# A nanobody against a helical face of a thioredoxin domain

An exposed, largely nonpolar helical surface poses a problem of fit: a binder must shield its aromatic and aliphatic groups from water while accommodating the polar groups at its edge. Here the surface belonged to a thioredoxin domain-containing protein from Lactobacillaceae, and the binder was a nanobody. All structures and effects on binding were a model's predictions, plausible but unmeasured.

Target sequence: MYFQNNKVDKIQTKNEAVLFYNANCSHCQKIYPKIFWHNVLNFNNESKQIQTINVQNANNKHYLADFAIQATPTFMKTTNINQRLVSTNSQQIKQFIQTGGH

Starting nanobody: QVQLQESGGGLVQAGGSLRLSCATSTHTFGIDAMAWFRQAPGKEREFVAVLFRYFDYTDYANSVKNRFTISRDNAKNTVYLQMNSLKPEDTAVYYCAAVRLTSNTNPNKFKFNWGQGTQVTVSS

Structure prediction before any mutation:
Amino acid sequence: MYFQNNKVDKIQTKNEAVLFYNANCSHCQKIYPKIFWHNVLNFNNESKQIQTINVQNANNKHYLADFAIQATPTFMKTTNINQRLVSTNSQQIKQFIQTGGH
Amino acid sequence: QVQLQESGGGLVQAGGSLRLSCATSTHTFGIDAMAWFRQAPGKEREFVAVLFRYFDYTDYANSVKNRFTISRDNAKNTVYLQMNSLKPEDTAVYYCAAVRLTSNTNPNKFKFNWGQGTQVTVSS
Repeated sequence: MYFQNNKVDKIQTKNEAVLFYNANCSHCQKIYPKIFWHNVLNFNNESKQIQTINVQNANNKHYLADFAIQATPTFMKTTNINQRLVSTNSQQIKQFIQTGGH
Repeated sequence: QVQLQESGGGLVQAGGSLRLSCATSTHTFGIDAMAWFRQAPGKEREFVAVLFRYFDYTDYANSVKNRFTISRDNAKNTVYLQMNSLKPEDTAVYYCAAVRLTSNTNPNKFKFNWGQGTQVTVSS
């Protein structure tokens, strides 16, 4: 698979949002290239980039319990962990992560 | 190191069409994304179109949607940009880019390999 499979030691607070995803999930596979490209287009704006955490990696699985993540893909604001989105809809995702429009 | 060679630019009247080509070296098959960007004089380089090697996903800048189509011929190691219904505001140098995620870093780090550019000029 053509996605990250690294251990993630912490949630990066410099990113405004995080994506919890499972590489074996078909819904996750649909959205991954969109988030990859969003991050490419924001390479010089770190706060707008979305940290991606692959929970298929056993070293990352604890994030599901730590944040009560019940489904993947789930987007979560790093500034307010109660702001979450479970979606594969491009417009909903764009609105959720938007602070300047992409 | 991947090398990219754009071709197919030129002068065209508004409403016309052009097809840009980006020939890539054989070492590019590990690339996550191939994209077209463009830069008009005095402006920043802007995204035009992207396709991915390993995902069924393409995307376009809003200004070119439904007029431009990105495609790939793996046998020729070539990526294309079909540009239809051209407008004077499409005038720019068009750059092909290969974009990779650096596998040992977070997704905030990318490697770009750029071609030299090809000029597209759309007259009214």

Numbering runs sequentially along each chain. At the start, the nanobody's CDR1, framework, CDR2 and CDR3 converged on target Trp37. CDR2 also lay against target Tyr2, Tyr32, Pro33 and Lys34, while CDR3 covered target Phe36, Asn39 and Val40. Each trial changed the nanobody and was compared with the parent sequence, the best design up to that point.

## The CDR2 loop

Trial 1 changed phenylalanine 52 to valine, tyrosine 54 to phenylalanine and threonine 102 to glutamate, and predicted binding improved. Val52 kept the larger ring's contacts with target Pro33, Phe36 and Trp37. Phe54 extended from target Tyr2 onto Tyr32, Pro33 and Phe36, while CDR3 position 102 made no lasting contact in either form. The loop may have fitted the nonpolar surface better, although no change was tested alone. All three were carried forward.

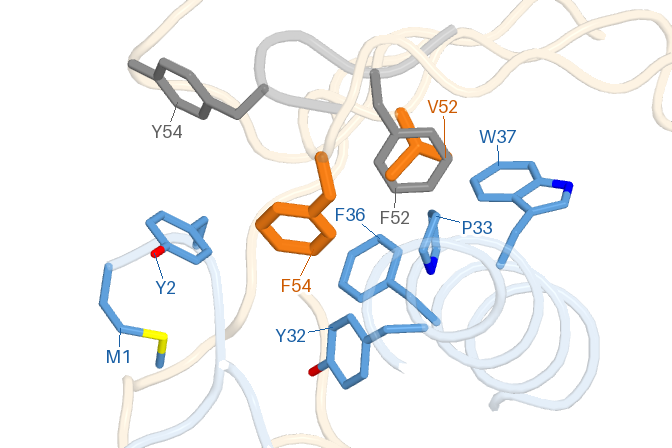
Phenylalanine 52 to valine and tyrosine 54 to phenylalanine near target Tyr2, Pro33 and Phe36, with old side chains gray, new ones orange and target residues blue. These views use one predicted model apiece and draw its polar contacts as dashes; the text follows the consensus of the predictions, so the two can differ.

In trial 2, phenylalanine 54 to serine left predicted binding essentially unchanged. Serine gave up the ring's aromatic contacts but still touched target Pro33 and hydrogen bonded to the backbone of target Tyr2, perhaps in compensation. The parent sequence kept Phe54.

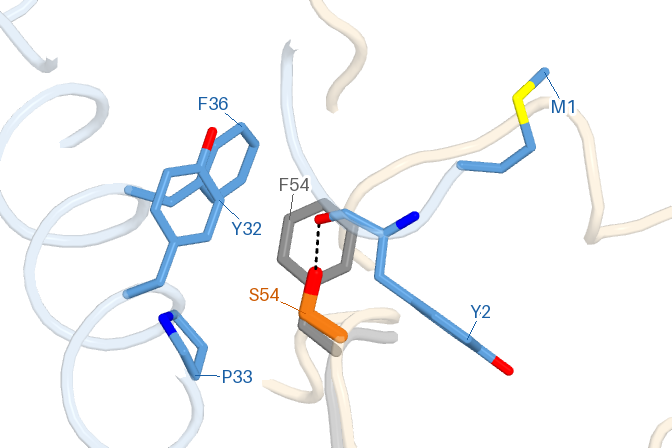
Phenylalanine 54 to serine near target Tyr2, Tyr32 and Pro33.

Trial 3, phenylalanine 55 to tyrosine, made no appreciable difference to predicted binding. Tyrosine added a hydrogen bond to target Gln29 but lost the packing against target Phe3, apparently an even exchange. Phe55 stayed.

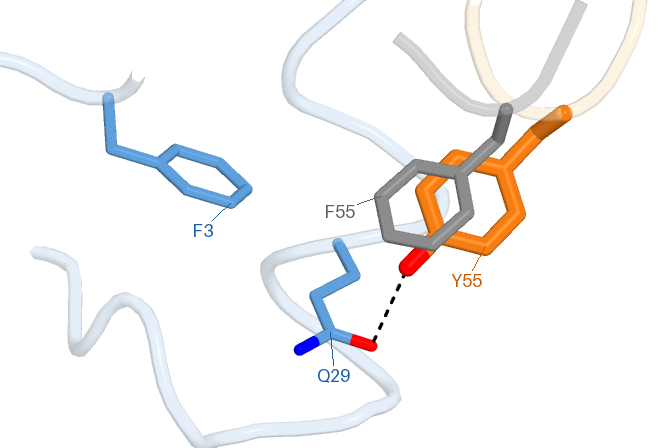
Phenylalanine 55 to tyrosine beside target Phe3 and Gln29.

## The central tryptophan and its surroundings

Trial 4 combined valine 50 to aspartate, phenylalanine 55 to lysine and valine 99 to isoleucine; predicted binding was greatly reduced. The model found no reliable arrangement of the complex. Both valines had rested on target Trp37, so the cost of burying a carboxylate there was a plausible cause, though inseparable from the other changes. The variant was dropped.

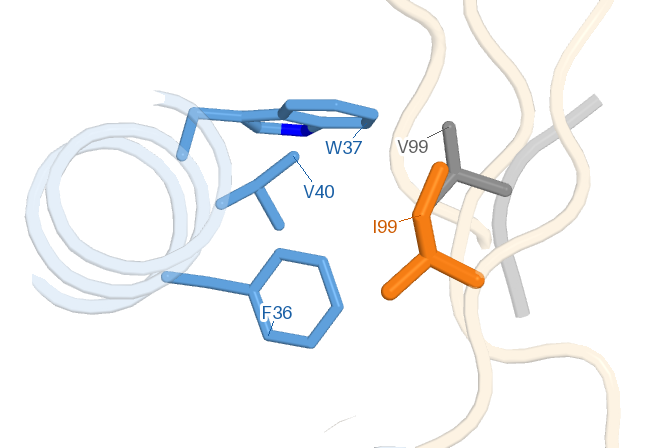
Valine 99 to isoleucine near target Phe36, Trp37 and Val40.

With arginine 53 to leucine, trial 5 improved predicted binding. This CDR2 arginine had only grazed target Met1 and Tyr2, and leucine made no persistent contact. Elsewhere, nanobody Phe55 gained target Tyr32, and nanobody Leu101 and Pro107 gained target Tyr2, while Phe54 withdrew from its aromatic partners. The benefit was presumably indirect, perhaps through loop conformation. Leu53 joined the parent sequence.

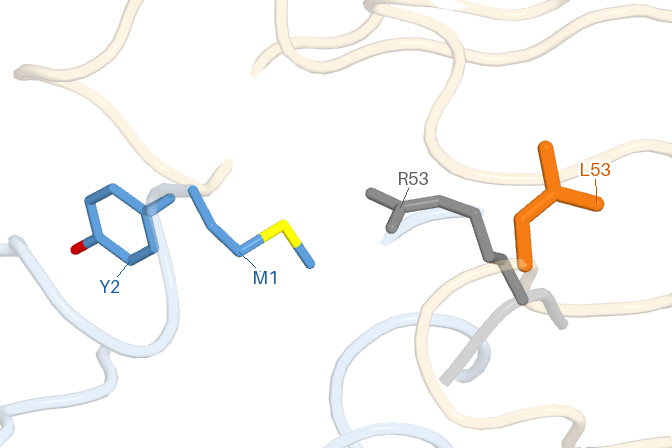
Arginine 53 to leucine near target Met1 and Tyr2.

## CDR1, CDR3 and the edges of the site

Predicted binding held steady in trial 6, which changed glycine 30 to serine. Neither residue engaged the target consistently from this CDR1 position, and the change was not retained.

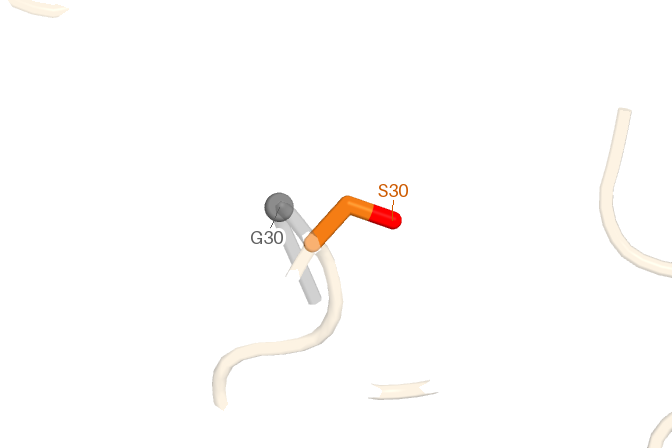
Glycine 30 to serine, with no target residue close enough to be drawn.

Trial 7 combined glycine 30 to serine with leucine 101 to arginine and asparagine 104 to serine, and predicted binding improved. Arg101 preserved leucine's packing on target Tyr2 and Phe36 and added a hydrogen bond to target Tyr32, as suits a long aliphatic stem with a polar tip. Ser104 settled against target Tyr2, which asparagine had merely brushed. Nanobody Asn108 also gained contact with target Asn39 and a hydrogen bond to the backbone of target Ile50. Since Ser30 had been neutral alone, the CDR3 pair probably supplied the gain. All three entered the parent sequence.

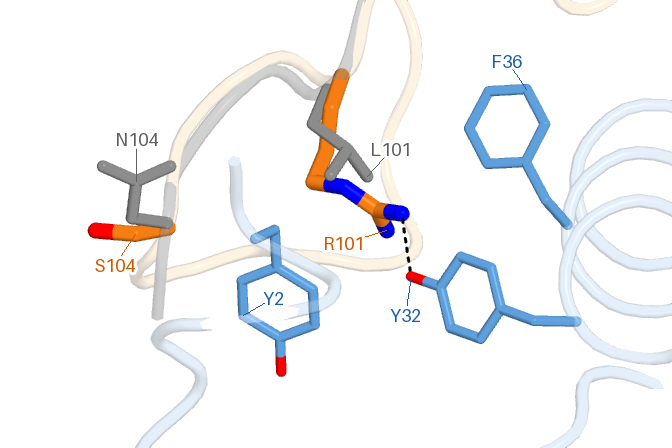
Leucine 101 to arginine and asparagine 104 to serine near target Tyr2, Tyr32 and Phe36.

In trial 8, phenylalanine 55 to serine, proline 107 to alanine and phenylalanine 110 to tryptophan together reduced predicted binding. Trp110 reached further, to target Phe43 and Gln49, and position 107 traded target Tyr2 for Gln4. Ser55, however, kept only target Pro33, abandoning Phe3, Gln29 and Tyr32. Hydrogen bonds from nanobody Arg101 to target Tyr32 and from nanobody Asn108 to target Asn39 also vanished. These losses seemed to outweigh the added surface, and the parent sequence stood.

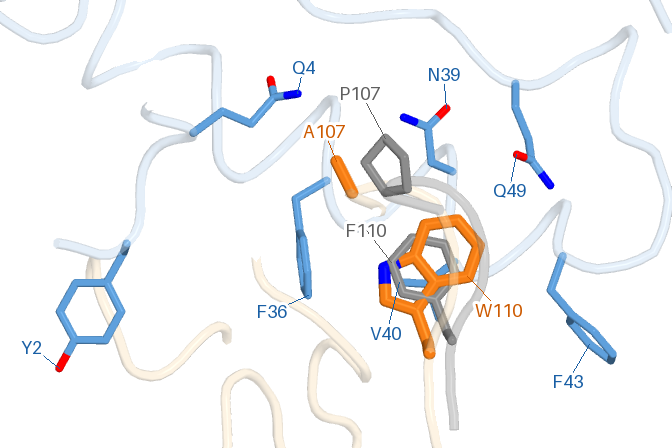
Phenylalanine 110 to tryptophan and proline 107 to alanine near target Tyr2, Gln4, Phe43 and Gln49.

Trial 9 changed phenylalanine 54 to proline, phenylalanine 55 to tryptophan and phenylalanine 110 to tryptophan, with a reduction in predicted binding. Pro54 remained against target Met1 and Trp110 again extended its reach, but Trp55 lost target Gln29 and Tyr32. Nanobody Val52 and Arg101 both left target Phe36, suggesting that the changes disturbed neighbouring packing. None was kept.

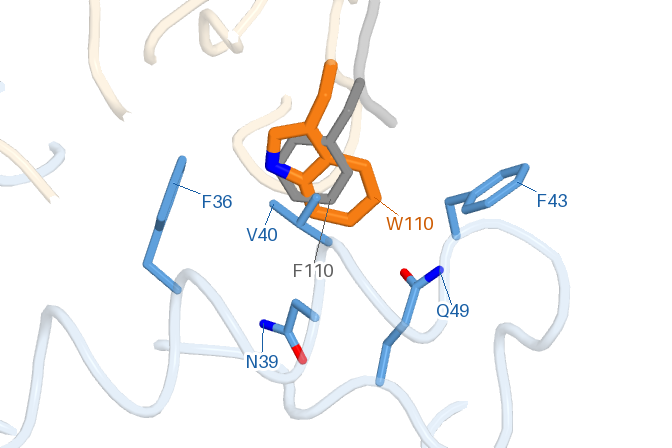
Phenylalanine 110 to tryptophan beside target Phe36, Asn39, Val40, Phe43 and Gln49.

## The helix from Gln29 to Trp37

Valine 52 to leucine, phenylalanine 54 to lysine and proline 107 to serine sharply reduced predicted binding in trial 10. Leu52 still touched target Pro33 and Phe36, position 54 shifted from target Met1 to Tyr2, and Ser107 lost proline's hold on that tyrosine. Nanobody Val99 came away from target Trp37, suggesting a loosened core. The set was discarded.

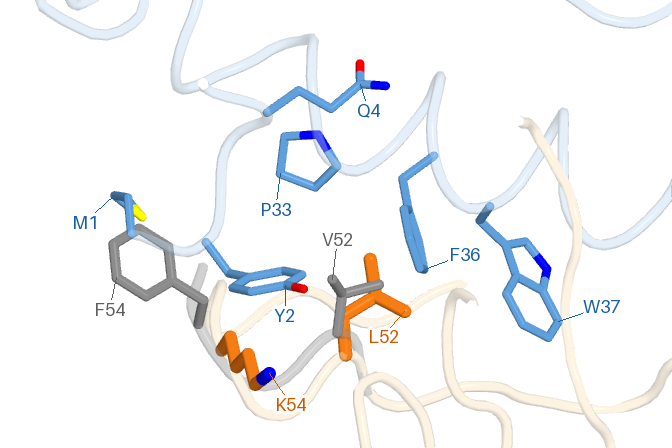
Valine 52 to leucine and phenylalanine 54 to lysine near target Met1, Tyr2, Pro33 and Phe36.

Trial 11 introduced alanine 35 to leucine, phenylalanine 55 to tyrosine and tyrosine 57 to histidine; predicted binding was severely reduced. No credible complex emerged, and the variant was dropped. Tyr55 had been tolerated in an earlier parent sequence, so likelier causes were crowding of target Trp37 by Leu35 or the loss of Tyr57's packing on target Pro33 and Lys34.

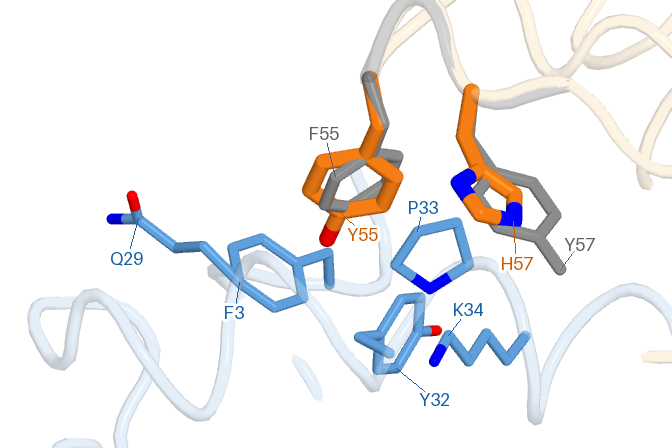
Phenylalanine 55 to tyrosine and tyrosine 57 to histidine, overlaid on the parent's pose near target Gln29, Pro33 and Lys34.

In trial 12, valine 50 to tryptophan alone greatly reduced predicted binding. The indole touched target Pro33 as well as Trp37, but nanobody Ala33 and Val99 lost Trp37, and framework Phe47 lost target Leu41. The bulky ring probably wedged the surfaces apart. Val50 was retained.

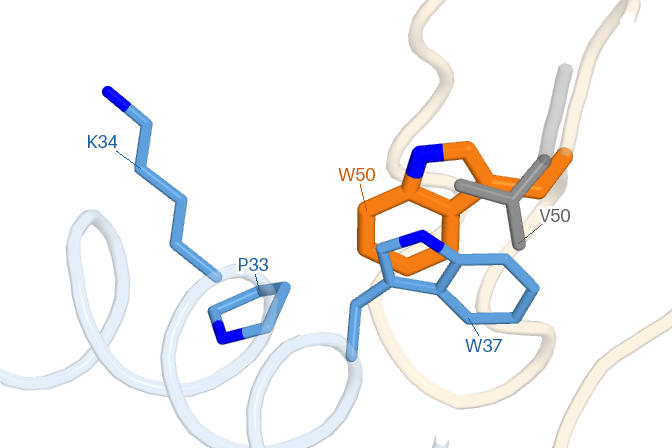
Valine 50 to tryptophan beside target Pro33, Lys34 and Trp37.

Trial 13 made three changes, phenylalanine 55 to tyrosine, tyrosine 57 to lysine and arginine 101 to isoleucine, and predicted binding was much reduced. The model could not place this variant with confidence, and it was set aside. Lys57 would have brought a like charge near target Lys34, and Ile101 could not have formed arginine's hydrogen bond to target Tyr32.

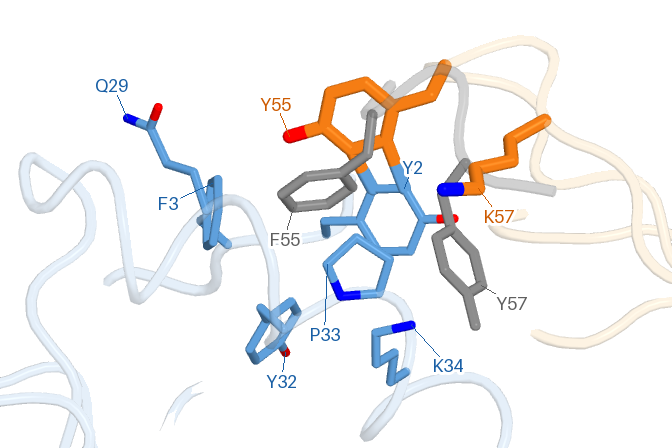
Phenylalanine 55 to tyrosine and tyrosine 57 to lysine near target Tyr32, Pro33 and Lys34.

Phenylalanine 55 to leucine, tyrosine 57 to aspartate and arginine 101 to leucine, tested in trial 14, also greatly reduced predicted binding. Again no dependable pose was found, and the parent sequence stood. An opposite charge near target Lys34 had not saved the variant, which hinted that ring packing mattered more at position 57, although that position was never changed alone.

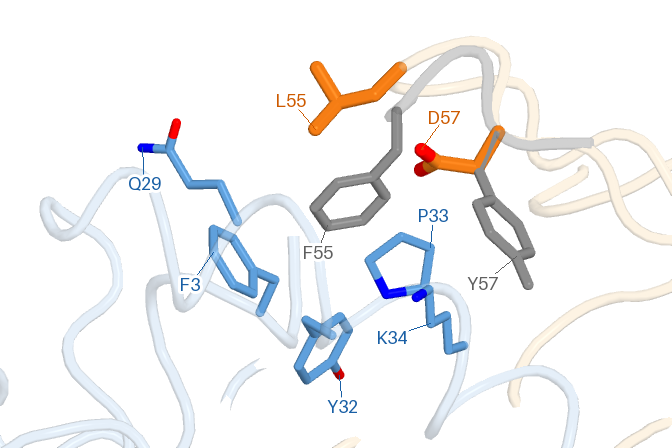
Phenylalanine 55 to leucine and tyrosine 57 to aspartate, overlaid on the parent's pose near target Phe3, Pro33 and Lys34.

## The CDR3 rim and the base of CDR2

Trial 15 changed arginine 101 to isoleucine, serine 104 to phenylalanine and asparagine 108 to serine, reducing predicted binding. Ile101 scarcely reached target Phe36 and lost the bond to target Tyr32. Ser108 kept only a backbone hydrogen bond to target Gln49, giving up those to Asn39 and Ile50. Phe104 moved from target Tyr2 to Phe3 and Gln4, apparently too little compensation for the lost polar contacts. The changes were not adopted.

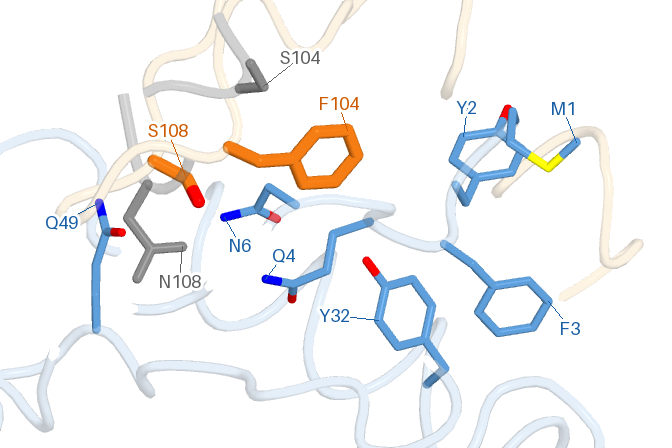
Asparagine 108 to serine and serine 104 to phenylalanine near target Tyr2, Phe3, Gln4 and Gln49.

In trial 16, valine 50 to isoleucine produced a large reduction in predicted binding. Isoleucine still touched target Trp37, and nanobody Asp59 gained a hydrogen bond to it, but nanobody Ala33, Ala35 and Phe37 all lost contact with that ring. One extra methylene seemed enough to unseat it from its pocket. Val50 remained.

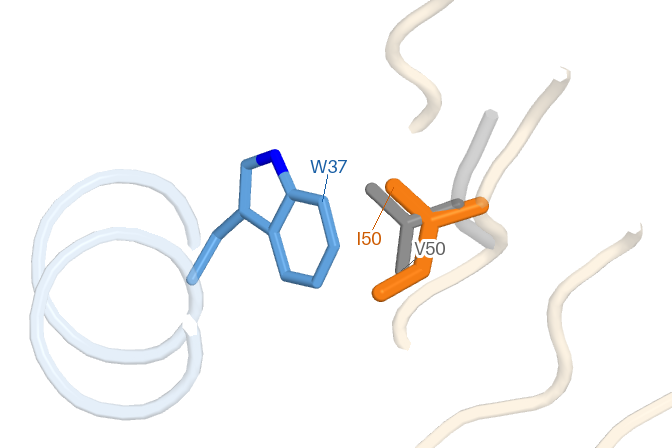
Valine 50 to isoleucine against target Trp37.

Valine 52 to leucine, tested alone in trial 17, reduced predicted binding. Leucine touched the same target residues, Pro33 and Phe36, so its own contacts did not explain the result. Nearby, nanobody Arg101 and Pro107 lost their packing on target Tyr2, though Arg101 gained a hydrogen bond to its backbone. Val52 was kept.

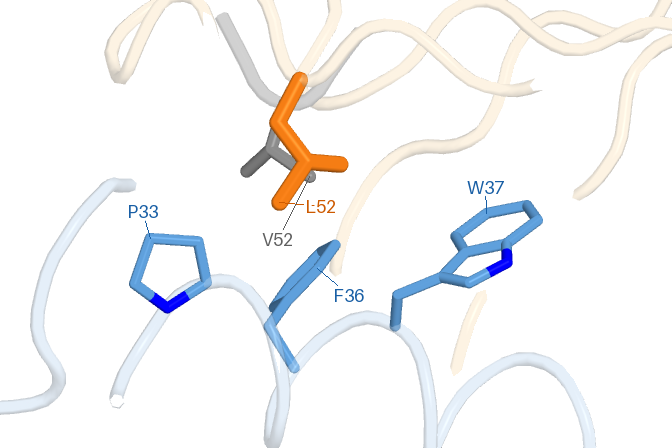
Valine 52 to leucine beside target Pro33, Phe36 and Trp37.

## The interface as a whole

The best design was that of trial 7, carrying Ser30, Val52, Leu53, Phe54, Arg101, Glu102 and Ser104. Its predicted binding was greatly improved over the start, and its interface was modelled with confidence.

Final nanobody: QVQLQESGGGLVQAGGSLRLSCATSTHTFSIDAMAWFRQAPGKEREFVAVLVLFFDYTDYANSVKNRFTISRDNAKNTVYLQMNSLKPEDTAVYYCAAVRRESSTNPNKFKFNWGQGTQVTVSS

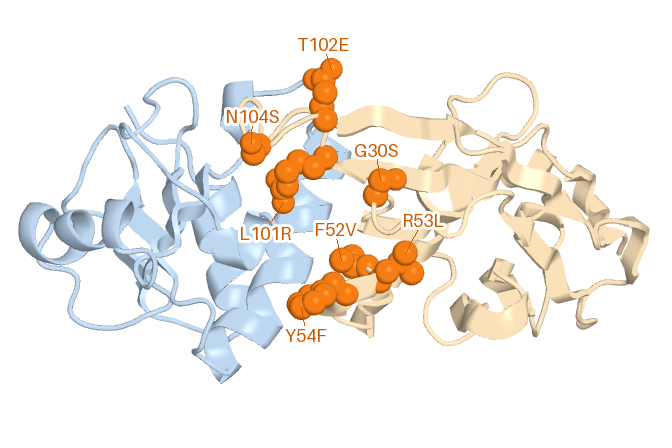
The final complex, with the target pale blue, the nanobody pale orange and side chains that differ from the start as orange spheres.

The predictions favored a close-fitting nonpolar pocket for target Trp37, formed by nanobody Ala33, Ala35, Phe37, Phe47, Val50 and Val99. Position 50 called for valine, with even slightly greater bulk strongly disfavored, and valine was preferred to leucine at 52.

Around this core, the favored designs kept phenylalanine or tyrosine at nanobody position 55, Tyr57 against target Pro33 and Lys34, and Phe110 and Phe112 over target Val40. At the rim they paired nanobody Arg101 with target Tyr32, and nanobody Asn108 with target Asn39, Gln49 and Ile50, although the evidence for Tyr57 and the CDR3 residues came from combined changes. Nanobody Leu53 helped without touching the target, while positions 30 and 54 tolerated serine. The predictions argued against crowding the tryptophan pocket, probably against placing charge in it, and against trading the rim's hydrogen bonds for larger hydrophobic side chains.